The target is a cupin domain-containing protein: MKHVVVKSAQAQPREYMGVRFELLATGSRSMVTKMLFETKNKVPVHRHPNEQSSYVISGRYQLKVDGQTYELAAGDSYSVQADTDHAIDVSEAGQTIDVFAPPREDFR

The starting minibinder is: VDEELKRRFRRLRDAHFPGVRRAIDEGSPEEGGRALAEVAQRFLDAAIARLGPESFYAKYFASIANQARKGLSRRELRSVFHNLRNIVEEYLAQ

Computed backbone of the complex, before any changes:
Amino acid sequence: MKHVVVKSAQAQPREYMGVRFELLATGSRSMVTKMLFETKNKVPVHRHPNEQSSYVISGRYQLKVDGQTYELAAGDSYSVQADTDHAIDVSEAGQTIDVFAPPREDFR
Amino acid sequence: VDEELKRRFRRLRDAHFPGVRRAIDEGSPEEGGRALAEVAQRFLDAAIARLGPESFYAKYFASIANQARKGLSRRELRSVFHNLRNIVEEYLAQ
Repeated sequence: MKHVVVKSAQAQPREYMGVRFELLATGSRSMVTKMLFETKNKVPVHRHPNEQSSYVISGRYQLKVDGQTYELAAGDSYSVQADTDHAIDVSEAGQTIDVFAPPREDFR
Repeated sequence: VDEELKRRFRRLRDAHFPGVRRAIDEGSPEEGGRALAEVAQRFLDAAIARLGPESFYAKYFASIANQARKGLSRRELRSVFHNLRNIVEEYLAQ
């Protein structure tokens, strides 16, 4: 059994579709990232084979999935099933914690 | 919408998407990733030429090309190719 601790100073910077993020703790079955959204960012409709569970630290966003739009603000959370098209619009800059299961190999 | 870029995207889609799909579905993950990265690079080059290297589309295609090189599984590569098709079709529909 292996344990992983990532201190905030050791977070690995990354970028995805022009959105900056930090790669945090990655275990065998899940990966934690912190997204650093700016109002200029847009996450267009996309999918991945990883279930995504997210928690909003700050900012305001619109999650679009299954023809519905959900307003998100600090303290809100959501989960999108694997292989489901979804998009995120940013109306106020902020941060989210995104968890992927299984880990996103394209983020390593 | 840049009409010349739409023409280039149509040409690239029609010329290359069937081959990329076959490489992902029928080849090794390494072969599929290489094929996807090469086609994504062609879309990236076209987007840079018409919209500039800092445009949303150039950054998006650069991310696709980078993802394709990450040693992904076949299932992961199918998702990345789906996303490439989706953004291209979105542009063509404008």

All structures and binding effects described here are computed predictions, not experimental measurements.

## Round 1: Asp25 and Glu76

What happens if we change the binder's aspartate 25 to glutamate and glutamate 76 to phenylalanine? The pair is expected to enhance affinity, and both replacements enter the parent sequence, the best design so far. Glu76 only grazes the target, whereas Phe76 lies against target Pro49, Arg104, Glu105 and Asp106, and binder Ser73 gains hydrogen bonds to Glu105. Position 25 makes no lasting contact either way, though this round cannot separate the replacements.

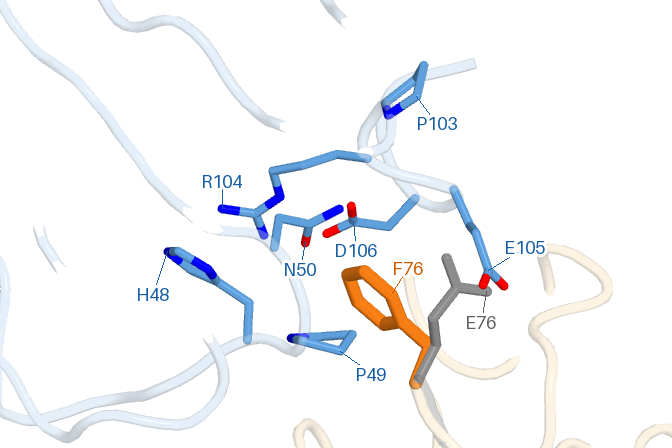
Glutamate 76 to phenylalanine near target Pro49, Arg104, Glu105 and Asp106, with the old side chain gray, the new orange and target residues blue. Each close-up shows one of several predicted models, with close polar atoms joined by dashes; a bond that most other predictions lack is treated as absent in the text.

## Round 2: Asn83

How does asparagine 83 to methionine fare? It is expected to reduce affinity sharply. Asn83, on binder helix 4, rests against target His46 and hydrogen-bonds to the backbone of Arg47. Methionine lacks the amide for that bond, a plausible cause, but it cannot be placed reliably.

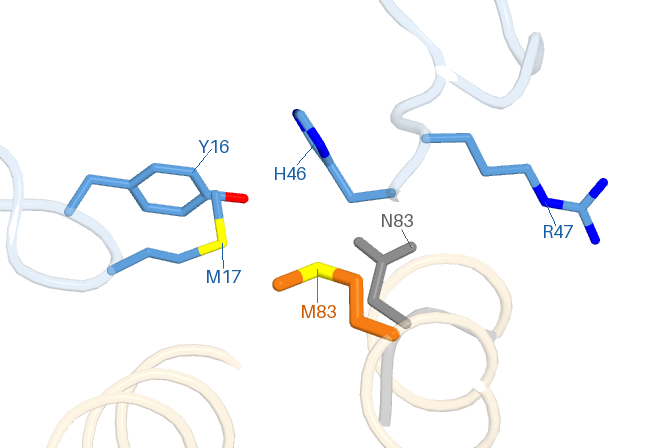
Asparagine 83 to methionine beside target His46 and Arg47.

## Round 3: Asn86

What about asparagine 86 to valine, a helical turn along? Enhanced affinity is expected, and Val86 joins the parent sequence. Asparagine merely brushes target Val45 and Asp85, while valine settles against Val45, probably a better match for that nonpolar side chain.

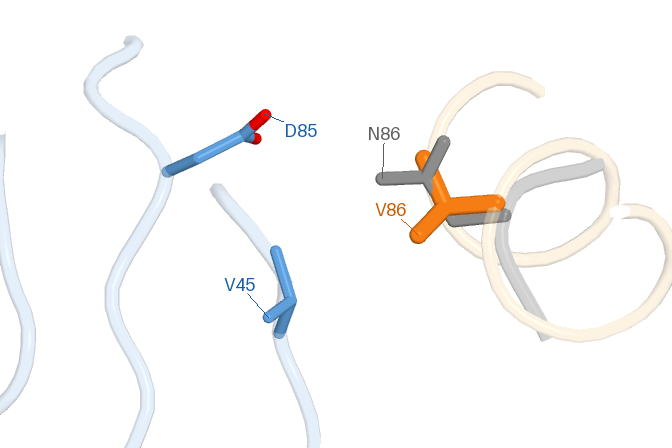
Asparagine 86 to valine beside target Val45 and Asp85.

## Round 4: Phe76

What if we return phenylalanine 76 to glutamate, keeping Glu25? This is expected to reduce affinity, which isolates the value of Phe76. Glutamate retains contact only with target Glu105, a like charge, and binder Ser73 loses its hydrogen bonds to that residue.

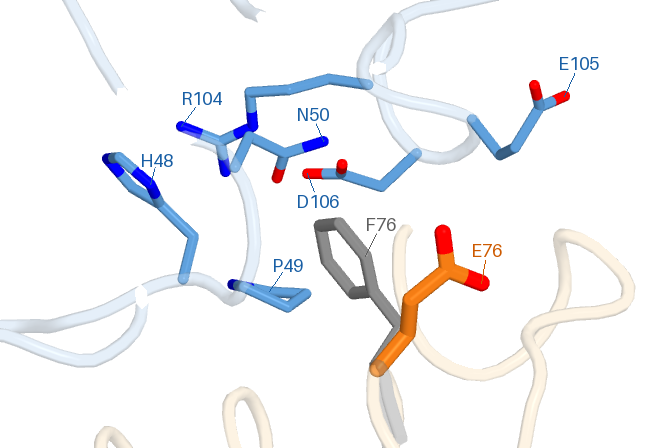
Phenylalanine 76 to glutamate near target Pro49 and Glu105.

## Round 5: Ser73 and Phe76

Where do serine 73 to alanine and phenylalanine 76 to leucine lead? A large reduction in affinity is expected. Ala73 loses the hydrogen bonds to target Glu105, and Leu76 reaches target Pro49 and Asp106 but misses Arg104 and Glu105. Binder Ser79 also leaves target Arg47. These losses may compound one another.

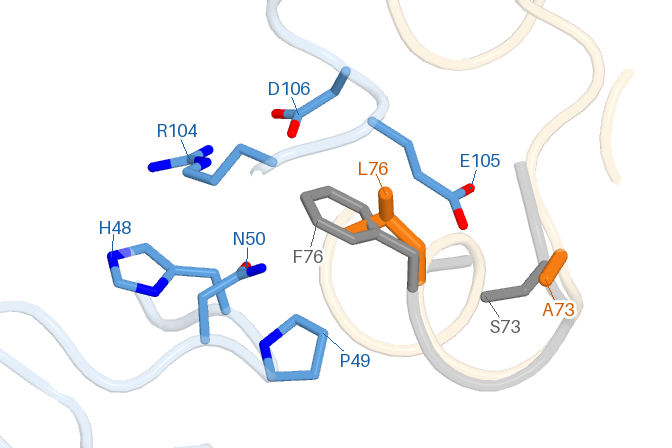
Serine 73 to alanine and phenylalanine 76 to leucine near target Pro49, Glu105 and Asp106.

## Round 6: Tyr60 and Gln67

On binder helix 3, what follows from tyrosine 60 to aspartate with glutamine 67 to asparagine? Affinity is expected to stay about the same, so the parent sequence stands. Asp60 still meets target Met17 and Pro44, while Asn67 loses target Tyr16 but keeps the hydrogen bond to Asp106. New contacts from binder Ser63 and Ile64 may compensate.

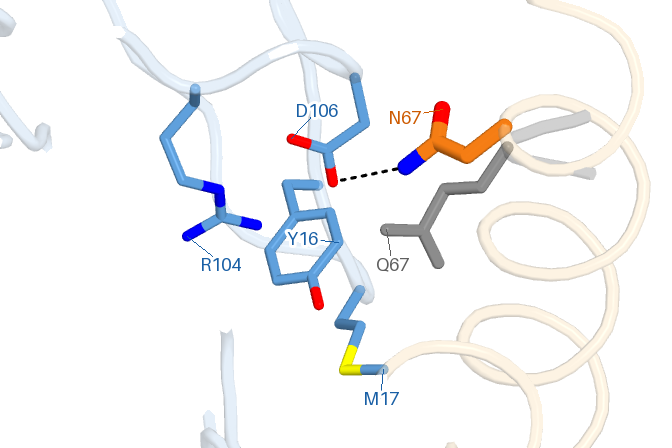
Glutamine 67 to asparagine near target Tyr16 and Asp106.

## Round 7: Phe61 and Ser79

What do phenylalanine 61 to leucine and serine 79 to alanine do? They are expected to leave affinity essentially unchanged, and neither is kept. Position 61 stays out of steady contact. Ala79 preserves the contact with target Arg47 and adds His48, suggesting that serine's hydroxyl is dispensable.

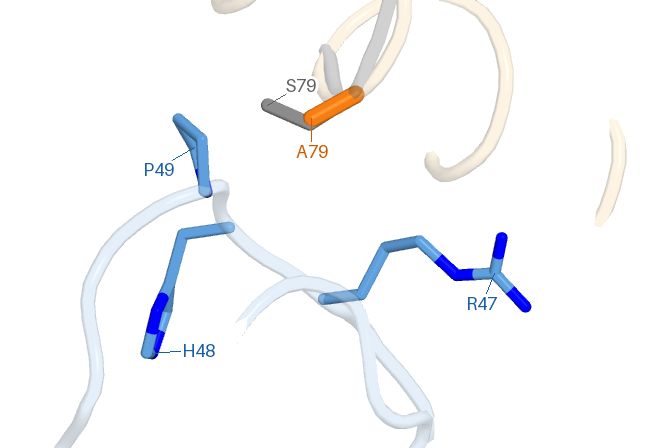
Serine 79 to alanine beside target Arg47, His48 and Pro49.

## Round 8: Gln67 and Asn83

How about glutamine 67 to arginine with asparagine 83 to serine? Together they are expected to reduce affinity. Arg67 forms a salt bridge with target Asp106, but loses the hydrogen bond to Tyr16 and approaches the target's Arg104, where repulsion may offset the gain. Ser83 keeps asparagine's contacts, though it could still share the blame.

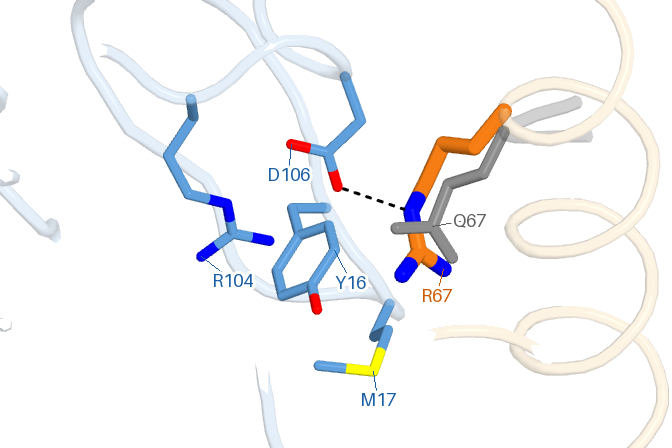
Glutamine 67 to arginine near target Tyr16, Arg104 and Asp106.

## Round 9: Ala40

What does alanine 40 to serine bring? No appreciable change in affinity is expected, and the parent sequence keeps alanine. Neither residue, on binder helix 2, steadily touches the target.

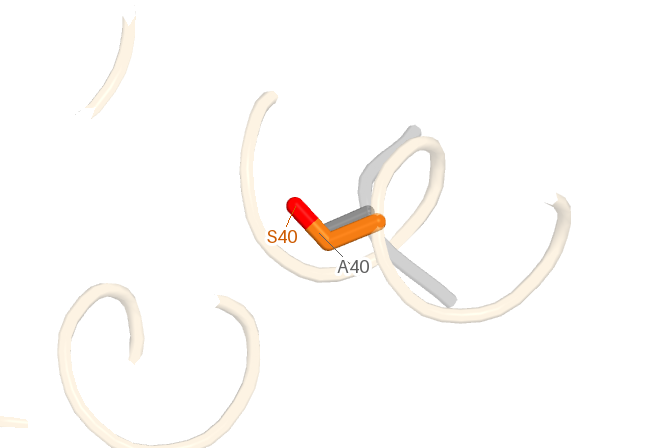
Alanine 40 to serine, with no target residue close enough to draw.

## Round 10: Ser73 and Phe76

What results from serine 73 to aspartate plus phenylalanine 76 to glutamate? Reduced affinity is expected. Asp73 gives up the hydrogen bonds to target Glu105, and Glu76 touches only target Pro49. Added negative charge probably suits the target's acidic Glu105 and Asp106 poorly.

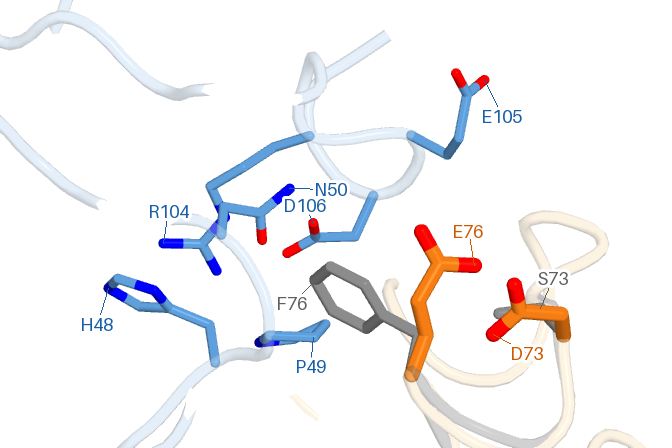
Serine 73 to aspartate and phenylalanine 76 to glutamate near target Pro49, Glu105 and Asp106.

## Round 11: Lys70 and Leu72

How do lysine 70 to tyrosine and leucine 72 to threonine compare with the parent sequence? They are expected to reduce affinity. Thr72 hydrogen-bonds to target Glu105, but both positions lose contact with Asp106. Hydrogen bonds from binder Ser63 to target Met17 and binder Gln67 to target Asp106 also vanish, perhaps outweighing the gain.

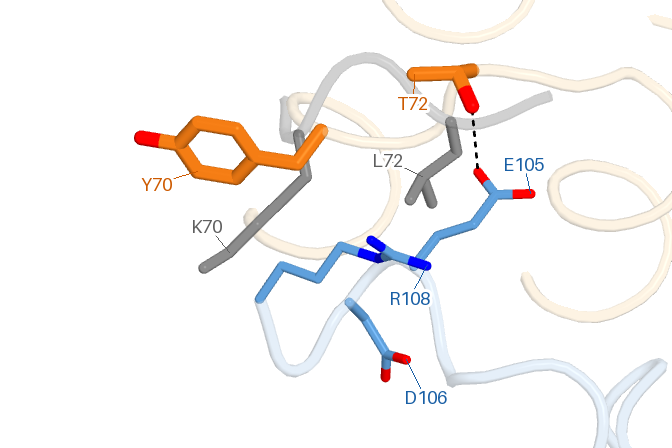
Lysine 70 to tyrosine and leucine 72 to threonine near target Glu105, Asp106 and Arg108.

## Round 12: Phe76

And phenylalanine 76 to glutamine? The replacement is expected to reduce affinity. Of the ring's target partners, Gln76 retains only Pro49. Since glutamine is neutral, charge alone cannot explain this position's preference; the ring's broad surface likely matters.

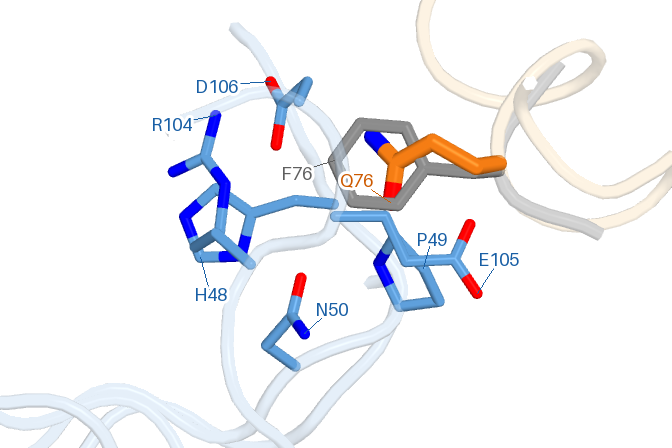
Phenylalanine 76 to glutamine near target Pro49, Arg104, Glu105 and Asp106.

## Round 13: Lys70 and Leu72

What comes of lysine 70 to arginine with leucine 72 to glycine? The expected result is reduced affinity. Arg70 only skims target Asp106 and Arg108, and glycine has no side chain to replace leucine against target Glu105 and Asp106. Binder Gln67 and Phe76 also lose interactions there, suggesting a looser fit.

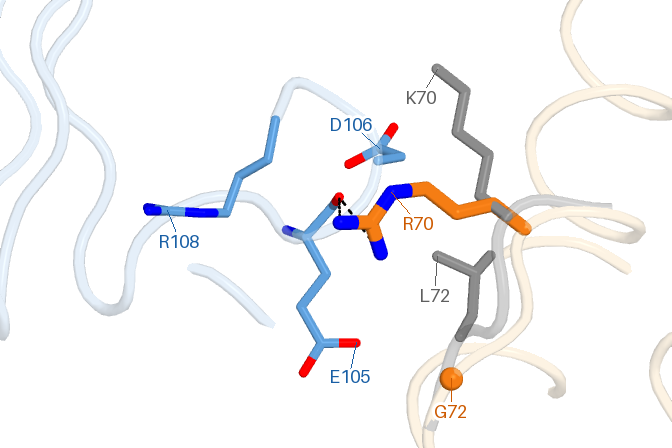
Lysine 70 to arginine and leucine 72 to glycine near target Glu105, Asp106 and Arg108.

## Round 14: Phe56 and Gly71

What should we expect from phenylalanine 56 to leucine and glycine 71 to alanine? They are expected to enhance affinity, and both enter the parent sequence. Position 56 shifts from target Pro44 to Lys42, while Ala71 grazes target Glu105. Binder Lys59 gains a salt bridge with target Glu15, binder Tyr60 hydrogen-bonds to the Lys42 backbone, and the backbone of binder Leu72 bonds to Glu105. These gains may outweigh interactions lost at target Asp106, but neither replacement can be credited alone.

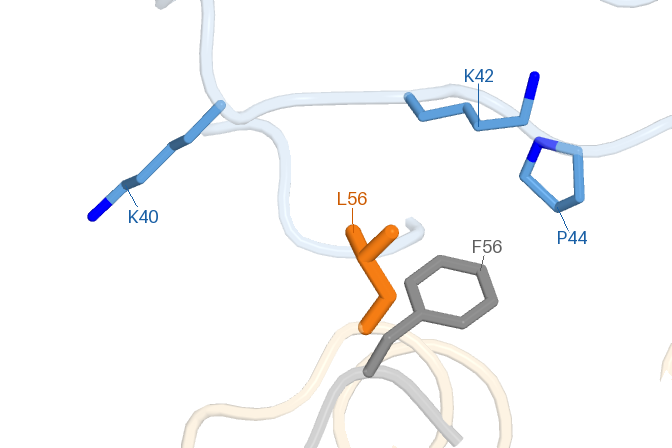
Phenylalanine 56 to leucine near target Lys40, Lys42 and Pro44.

## Round 15: Ser73 and Asn83

How does the binder take serine 73 to histidine and asparagine 83 to glutamate? Greatly reduced affinity is expected. His73 preserves the hydrogen bonds to target Glu105, while Glu83 trades the bond to the target's Arg47 backbone for one to Tyr16. That trade is a plausible cause, echoing round 2, although histidine's bulk could contribute.

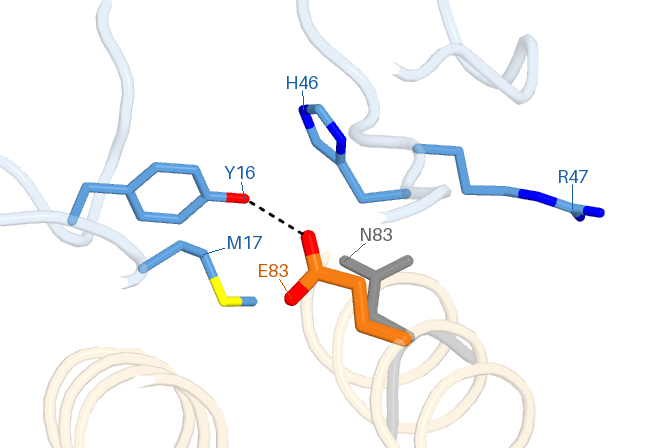
Asparagine 83 to glutamate near target Tyr16, His46 and Arg47.

## Round 16: Leu56 and Ser79

What is the effect of leucine 56 to glutamine with serine 79 to tyrosine? The combination is expected to reduce affinity. Gln56 leaves target Lys42 to hydrogen-bond with the Lys40 backbone, and Tyr79 adds contacts with target His48, Pro49 and Asp83. Yet binder Ser73 loses its bonds to target Glu105, and binder Arg75 leaves Pro49, so tyrosine may crowd its neighbours.

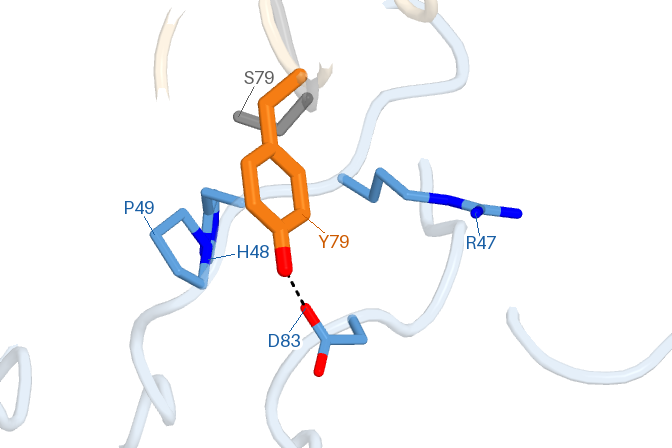
Serine 79 to tyrosine near target Arg47, His48, Pro49 and Asp83.

## What the target wants

The best design, from round 14, is expected to enhance affinity greatly over the start. It carries Glu25, Leu56, Ala71, Phe76 and Val86: VDEELKRRFRRLRDAHFPGVRRAIEEGSPEEGGRALAEVAQRFLDAAIARLGPESLYAKYFASIANQARKALSRRFLRSVFHNLRVIVEEYLAQ

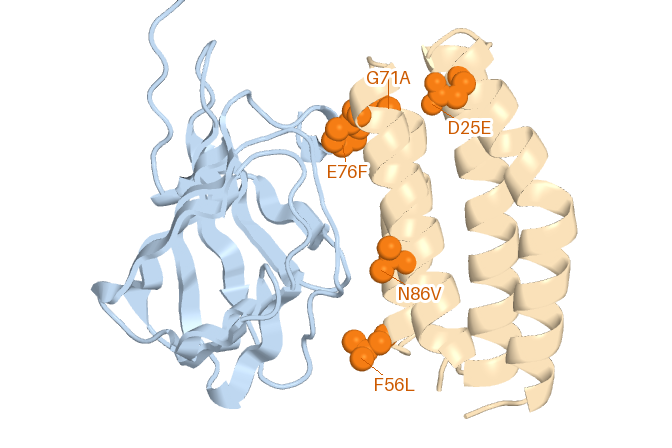
The final complex, with the target pale blue, the binder pale orange and side chains that differ from the start as orange spheres.

The predictions most clearly favor phenylalanine at binder position 76, spanning target Pro49, Glu105 and Asp106, and nonpolar valine at 86 against target Val45. They also favor asparagine at 83, whose compact polar side chain bonds to the target's Arg47 backbone.

Paired replacements suggest, less firmly, a neutral hydrogen-bond donor at binder position 73, a small residue at 79, a neutral amide at 67, retention of Lys70 and Leu72, and Leu56 together with Ala71. Binder Arg75 and His82 engage target Asp83 and Asp85, respectively, but remain untested.

The predictions disfavor glutamate or glutamine at 76 and methionine at 83, and they caution against new contacts that cost existing hydrogen bonds to target Glu105 or Arg47.